User: The target is the zebrafish UPF0538 protein C2orf76 homolog.

Target sequence: MMCDRAVLTVRLVRSFEHRNFKPLVFKDVNLDQTVDEFISFVKQDISVRAGLPPPFRKFDYDTLKIIHQAHGAKTNELVMSLEDDEKLILREGCRLRACGVANETELAFFKMTDYIKFKADPHSEW

Starting antibody Fv, numbered sequentially along each chain, heavy (HC) and light (LC): VH: EVQLVQSGAEVKKPGESLKISCKGSGYTFTDSDIGWVRQMPGKGLEWMGIISPRSSKIRYSPSFQGQVTISADKSITTAYLQWSSLKASDTAMYYCAREGGVFSREPFHWGQGTLVTVSS VL: DIVMTQTPLSSPVTLGQPASISCRSSQSLEDEDGFIRLYWLQQRPGQPPRLLIYEASKLASGVPDRFSGSGAGTDFTLKISRVEAEDVGVYYCMQILKGPYTFGGGTKVEIK

Predicted structure:
Amino acid sequence: MMCDRAVLTVRLVRSFEHRNFKPLVFKDVNLDQTVDEFISFVKQDISVRAGLPPPFRKFDYDTLKIIHQAHGAKTNELVMSLEDDEKLILREGCRLRACGVANETELAFFKMTDYIKFKADPHSEW
Amino acid sequence: EVQLVQSGAEVKKPGESLKISCKGSGYTFTDSDIGWVRQMPGKGLEWMGIISPRSSKIRYSPSFQGQVTISADKSITTAYLQWSSLKASDTAMYYCAREGGVFSREPFHWGQGTLVTVSS
Amino acid sequence: DIVMTQTPLSSPVTLGQPASISCRSSQSLEDEDGFIRLYWLQQRPGQPPRLLIYEASKLASGVPDRFSGSGAGTDFTLKISRVEAEDVGVYYCMQILKGPYTFGGGTKVEIK
């Protein structure tokens, strides 16, 4: 189906405190695949992607979260809340479309344990 | 969309107290740090300190430790800078600044400034 | 504290000519992931600071490409290829590697 194909941006997050991320663009993404299938695809792409610095290539990302919804968006797309995880973290076994992923959606891909630590005390390394 | 709106200009005498404010909107206030920058007349910029609104953890630059109080009220999404006894040397422009995180499009947002004038 | 040293203090320039501003830090501004924690700000007369360049060389949104940044380690440069009247103001480098965050002393760009 034409509506199954999307362009997604994925921010690979190394550090929340230092704002260390690299955006990757994925074209022609099937929104009817599962979250698990998409995670596997992204990890495979990372392992072979030219120009990705080694620290980003070797990091054990495990969690996807919607950070921007360009199409069909809710009202508050300016700054994503740390409190909306139940709605915005993509659940295992869910299909991307059912989790709210659409064309031009932006996602963050990170290690959940780092996120939990940051969420408990969001602060800059000052 | 992200906005930092500061309280208006102040004219004060030495020895008076003062509390100026910075109201944040367009983002979740407790998700990121907000701080204060001083600019004395004709001079450069200096960080005074920052506060993490969720924990209320404050970190001051050494030259400002004990000289001012930084605080926040997360229920009204507002940060404050406060003097218990103003000096003429406190005459300056004061900016609030918010440091955006991984989920923010921009790394910093600035308020419009609050001019504080302290004179006899 | 990380000390930031800017030169020159003042840069009078003829319209259409280039300007170059130097910033030197007391220690490397590169973090463990290879990001350079050095920003450049522009402050036009009577206005708050505005982000021009982040990570030493990346243009912020809406900044004209006559602005460029370069450098690594402790030595950084901001260049304006052809100065326009709207470029008048004070330019600051700022490190955000370690608290307290610190600025250079500023460089005033003005038309002569």

All structures and binding outcomes here are computed predictions, not measurements.

The first round pairs HC D31E with LC G99P. D31 lies against target L82 and hydrogen-bonds its backbone, while G99 grazes target E125 and W126. Do these mutations strengthen the binder's hold?

Model: No, predicted binding stays roughly where it was, so the starting design remains the template, our best so far. E31 adds target S81 and P99 rests on W126, but polar links to target E83 and S124 disappear elsewhere, perhaps offsetting the gains.

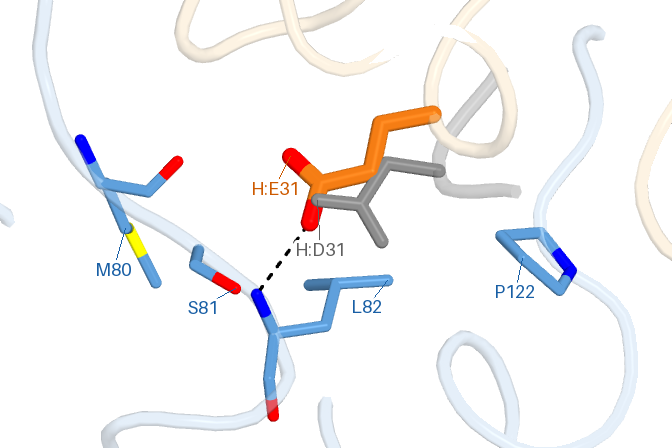
HC D31E near target S81 and L82, with the old side chain gray, the new one orange and target residues blue. These views use one predicted model apiece and draw its polar contacts as dashes; only those that persist from model to model count as bonds in the text.

User: Next come HC R54Q, LC F35V and LC Y101F. R54 salt-bridges target E83 and contacts K119 and P122; F35 touches target N20 and F56, and Y101 target W126. Keep or toss?

Model: Toss; modelled binding worsens. F101 retains W126, but Q54 loses the salt bridge and V35 no longer reaches F56. Either the lost charge or the smaller side chain could be responsible.

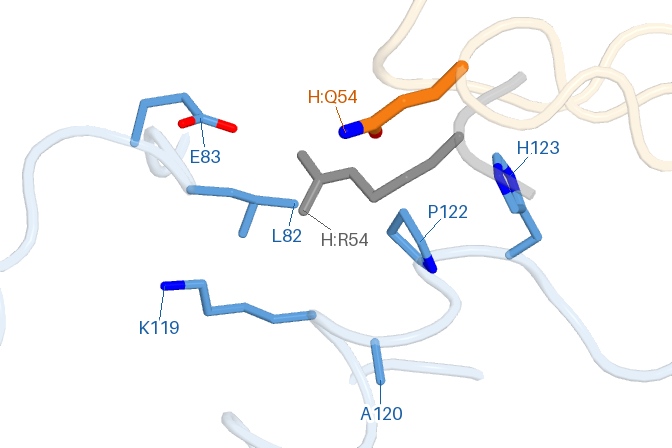
HC R54Q near target E83, K119 and P122.

User: How do HC D31E, HC V102I and LC F35I alter recognition? D31 meets target L82, and F35 target N20 and F56. V102 sits among target V13, F16, R19 and F21, its backbone bonded to R11.

Model: Predicted recognition is essentially unchanged, and the template stays. E31 adds target S81, I35 keeps both partners, and I102 lies against target F16 and F118. Preserving each side chain's acidic or hydrophobic character may explain the tolerance.

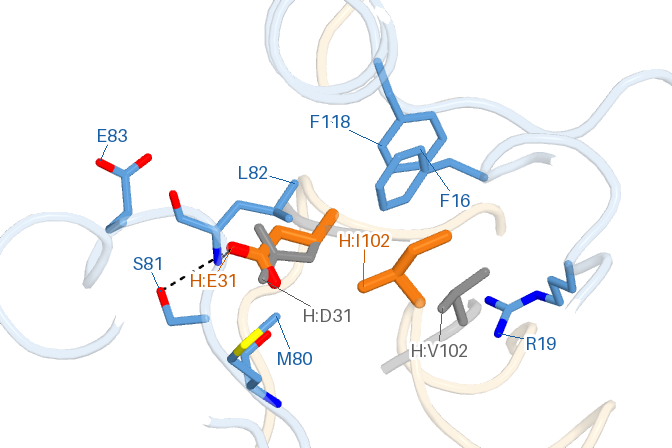
HC V102I and D31E with target F16, S81, L82 and F118.

User: HC R105 salt-bridges target E106, bonds through its backbone to target R19, and sits near the like-charged R11. Is HC R105P worse than the template?

Model: Yes, it is predicted to be worse. No reliable bound arrangement emerges, so the cause is uncertain. Proline removes the charge and backbone NH, and may distort CDR-H3.

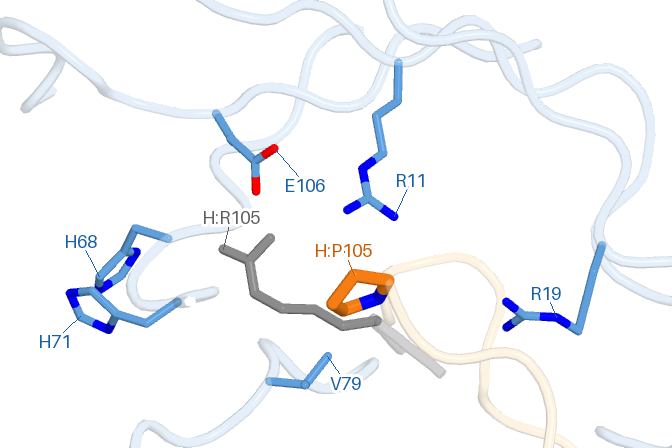
HC R105P with target R11, R19 and E106.

User: The backbone of HC S104 hydrogen-bonds target R19. Does HC S104L strengthen binding?

Model: No, computed binding hardly moves, so serine stays. Leucine leans on target E77 but gives up the R19 bond. A hydrophobic side chain probably gains little beside an acid.

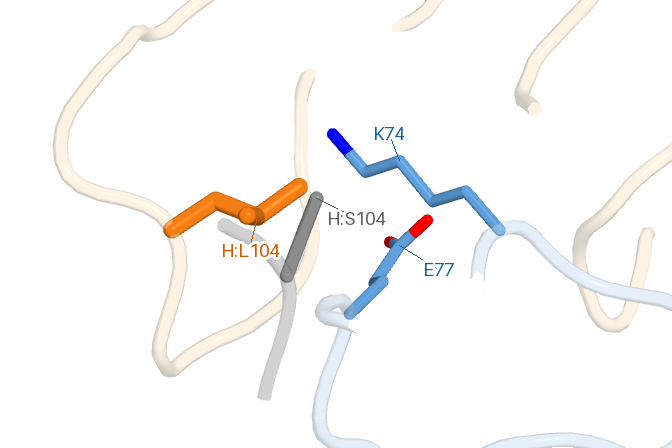
HC S104L near target K74 and E77, with the old binder overlaid on the new pose.

User: Now HC V102I with LC Y101W. V102 occupies the target patch around F16, and Y101 touches target W126. Keep or toss?

Model: Either; expected binding is about the same, and the template stands. I102 reproduces valine's contacts, while W101 finds no steady partner. New HC packing on target M80 may compensate for that and for lost bonds to target S124.

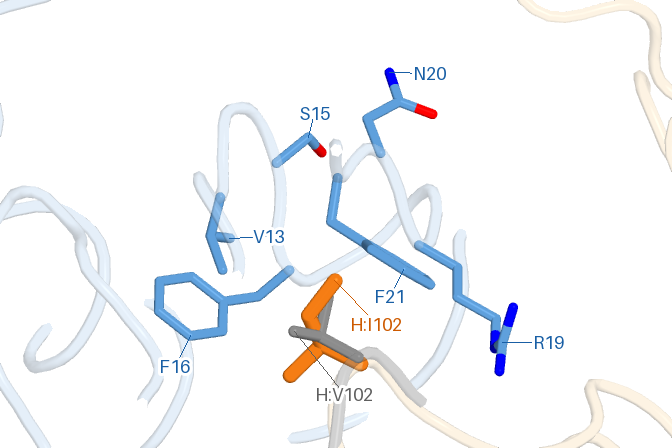
HC V102I among target V13, F16, R19 and F21.

User: This round combines HC I58T, HC V102I and LC R37K. I58 has no stable target contact, V102 sits in the F16 patch, and R37 rests on target H18, hydrogen-bonding its backbone and target N20. How does recognition change?

Model: Predicted recognition improves greatly, and all three mutations enter the template. T58 still has no steady contact, I102 touches F16, and K37 keeps both hydrogen bonds without the H18 packing. These contacts do not explain the gain. V102I appeared in two neutral rounds, which hints at the other mutations or the combination, but none is isolated.

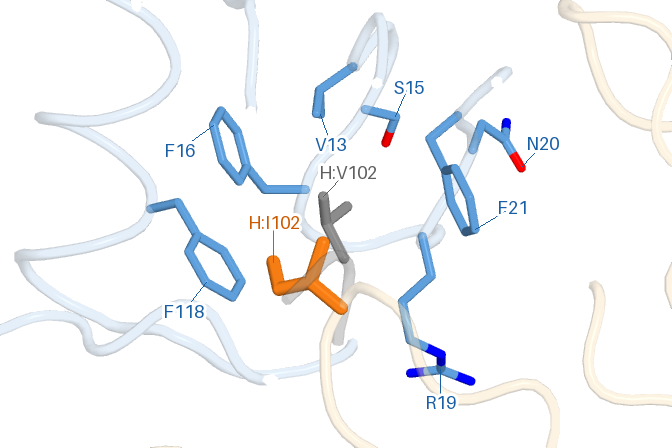
HC V102I with target F16, F21 and F118.

User: Consider HC R59Y, HC F103L and LC G99W. R59 contacts target S124 and W126; F103 nestles among target R11, V13, F21, I67, M80 and A108; G99 skims target E125 and W126. Is this variant worse than the template?

Model: Yes, modelled binding is worse, and the binder shifts position. Y59 keeps only W126, L103 loses I67 and A108, and W99 makes no lasting contact. Leucine may underfill the largely hydrophobic pocket, though any of the three could contribute.

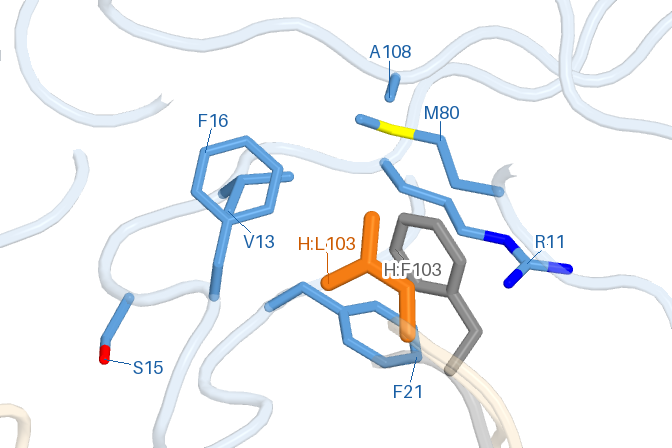
HC F103L among target V13, F21, M80 and A108.

User: In the current template, HC R54 rests on target P122. Does HC R54E tighten the hold?

Model: No, predicted binding gets weaker. E54 still touches P122, so packing offers little explanation. The target's nearby acids, such as D121, may disfavor a negative charge, and a preference for arginine would also fit the R54Q round.

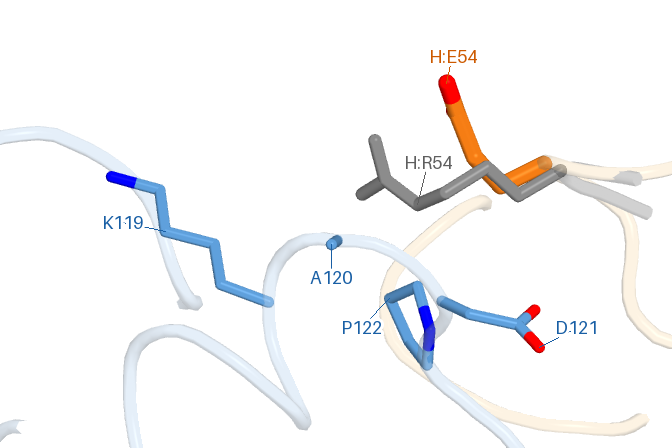
HC R54E near target K119, D121 and P122.

User: Next are HC D31E and HC D33G. D31 touches target L82, while D33 lies against target H123 and bonds to the S124 backbone. Keep or toss?

Model: Keep; computed binding improves, and both join the template. E31 adds a bond to the L82 backbone, despite approaching target E83. G33 only brushes target P122, while HC S52 gains bonds to target D121 and P122. Since earlier rounds containing D31E were neutral, removing the aspartate at 33 may let the target's tail settle better, though it is not tested alone.

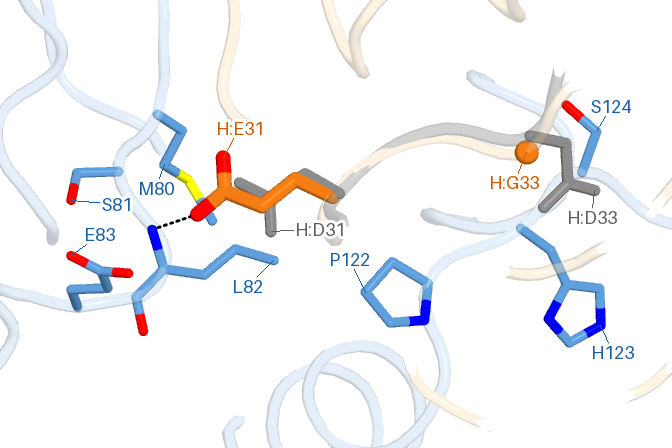
HC D31E and D33G with target L82, P122, H123 and S124.

User: How do LC F35I and LC K58R affect recognition? F35 covers target N20, K22 and F56, while K58 has no regular partner.

Model: Predicted recognition worsens slightly, so neither is kept. I35 reaches only N20, and R58 brings positive charge near K22. Reduced packing, repulsion or both could account for it.

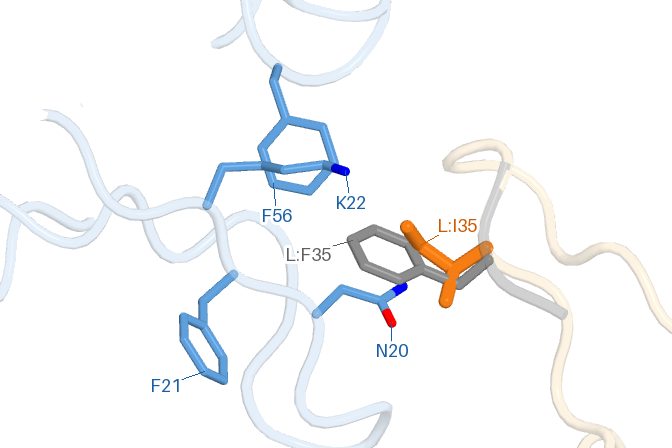
LC F35I near target N20, K22 and F56.

User: Now HC R59M with LC D33K. R59 contacts target H123 and W126, while LC D33 salt-bridges target R14 and hydrogen-bonds N20. Is this worse than the template?

Model: Yes, it is expected to bind worse. M59 keeps W126 but loses H123, and K33 loses both polar links while facing R14 with a like charge. That reversal is a plausible cause, although methionine may share the blame.

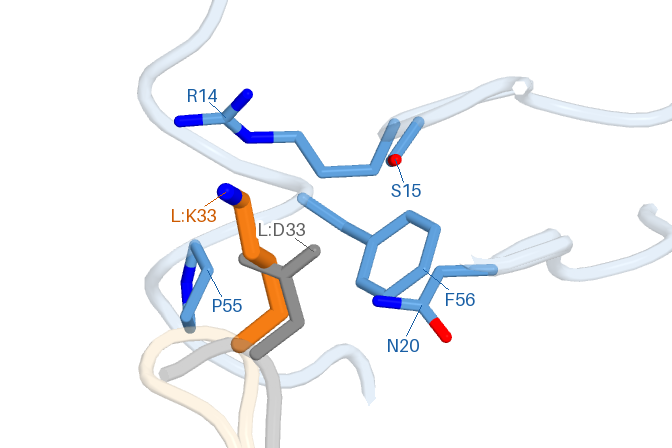
LC D33K near target R14, N20 and P55.

User: LC G99 makes only glancing contact with target W126. Does LC G99F strengthen binding?

Model: Yes, it strengthens predicted binding and enters the template. F99 lies against W126, as HC S52 and K57 now do, while LC P100 loses that contact. The phenyl ring probably suits the flat indole. Proline also reached W126 without a net gain, and tryptophan made no steady contact, so shape may matter, but both came with other mutations on earlier templates.

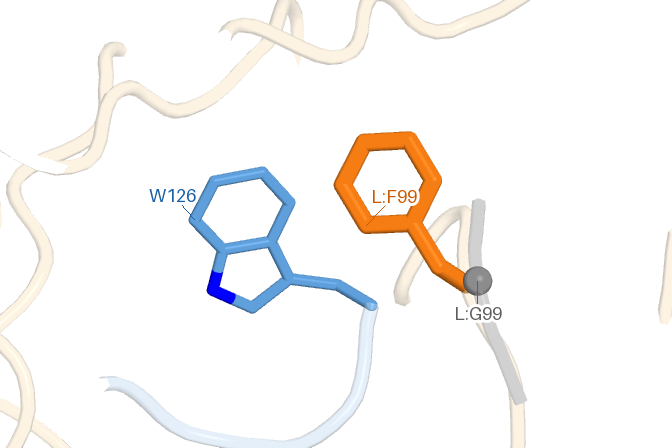
LC G99F beside target W126.

User: HC F103 sits in the pocket formed by target R11, V13, F21, I67, M80 and A108. HC F103W: keep or toss?

Model: Either; modelled binding is about equal, so phenylalanine stays. Tryptophan retains those contacts and adds target V79, while HC E99 loses a salt bridge to target R19. The pocket seems to accept a larger ring without rewarding it.

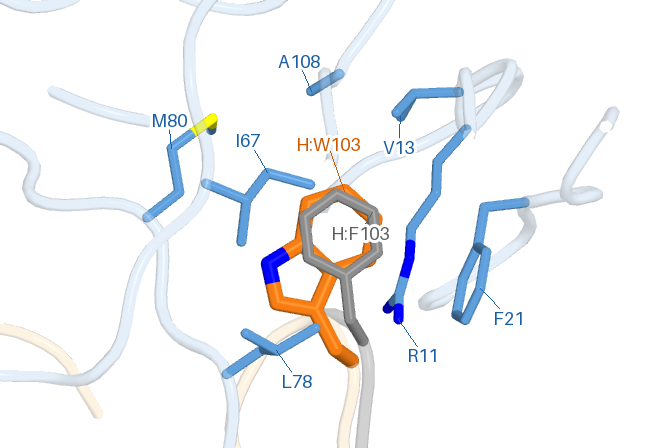
HC F103W among target V13, F21, I67 and M80.

User: HC S52 hydrogen-bonds target D121 and touches H123 and W126. How does HC S52D alter recognition?

Model: Predicted recognition worsens, so serine remains. D52 keeps the packing but bonds to H123 instead of D121, and HC S55 also loses its D121 bond. Replacing a hydrogen-bond donor with a carboxylate probably repels that target acid.

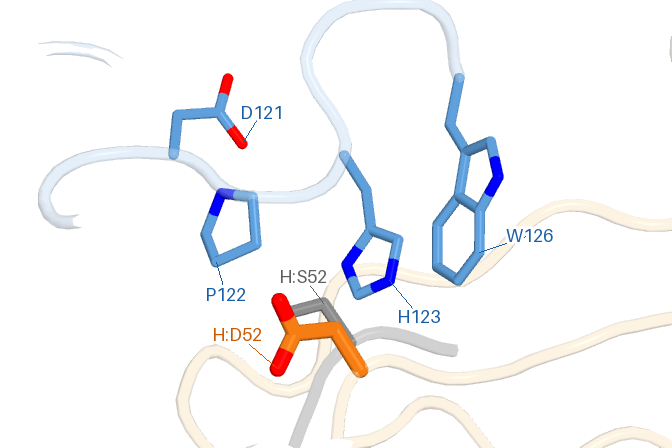
HC S52D near target D121, H123 and W126.

User: Which design is best overall, and what does this target want?

Model: The best carries HC D31E, D33G, I58T and V102I with LC R37K and G99F, and is predicted to bind far better than the start.

Its sequence: VH: EVQLVQSGAEVKKPGESLKISCKGSGYTFTESGIGWVRQMPGKGLEWMGIISPRSSKTRYSPSFQGQVTISADKSITTAYLQWSSLKASDTAMYYCAREGGIFSREPFHWGQGTLVTVSS VL: DIVMTQTPLSSPVTLGQPASISCRSSQSLEDEDGFIKLYWLQQRPGQPPRLLIYEASKLASGVPDRFSGSGAGTDFTLKISRVEAEDVGVYYCMQILKFPYTFGGGTKVEIK

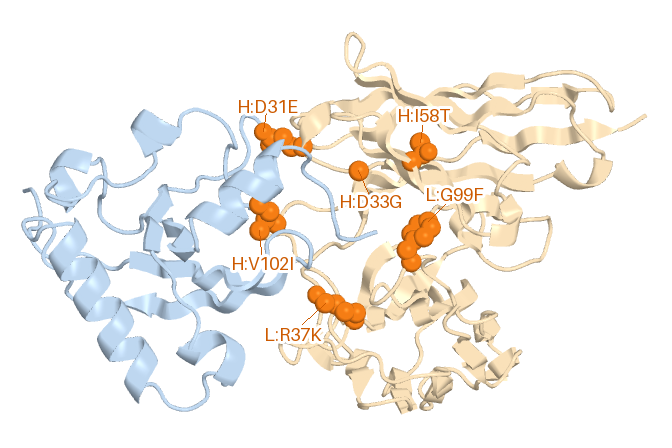
The final complex, with the target pale blue, the binder pale orange and side chains that differ from the start as orange spheres.

The predictions favor an aromatic ring at HC 103 in the pocket around target F21 and I67, with a branched hydrophobic residue at HC 102 against target F16. Along the target's tail, they favor phenylalanine at LC 99 against W126 and serine at HC 52 bonding to D121. HC R54 and R59 also hold this tail, while HC E99, never varied, links it to target R19.

Around target R14, H18, N20 and F56, the favored arrangement is an acid at LC 33, phenylalanine at LC 35 and lysine at LC 37. That lysine is supported only together with HC T58 and I102, and HC E31 and G33 only as a pair.

The predictions argue against acids at HC 52 or 54 and proline at HC 105. Less certainly, because the mutations came in groups, they discourage a positive charge at LC 33, replacing HC R59, and shrinking LC F35 or HC F103.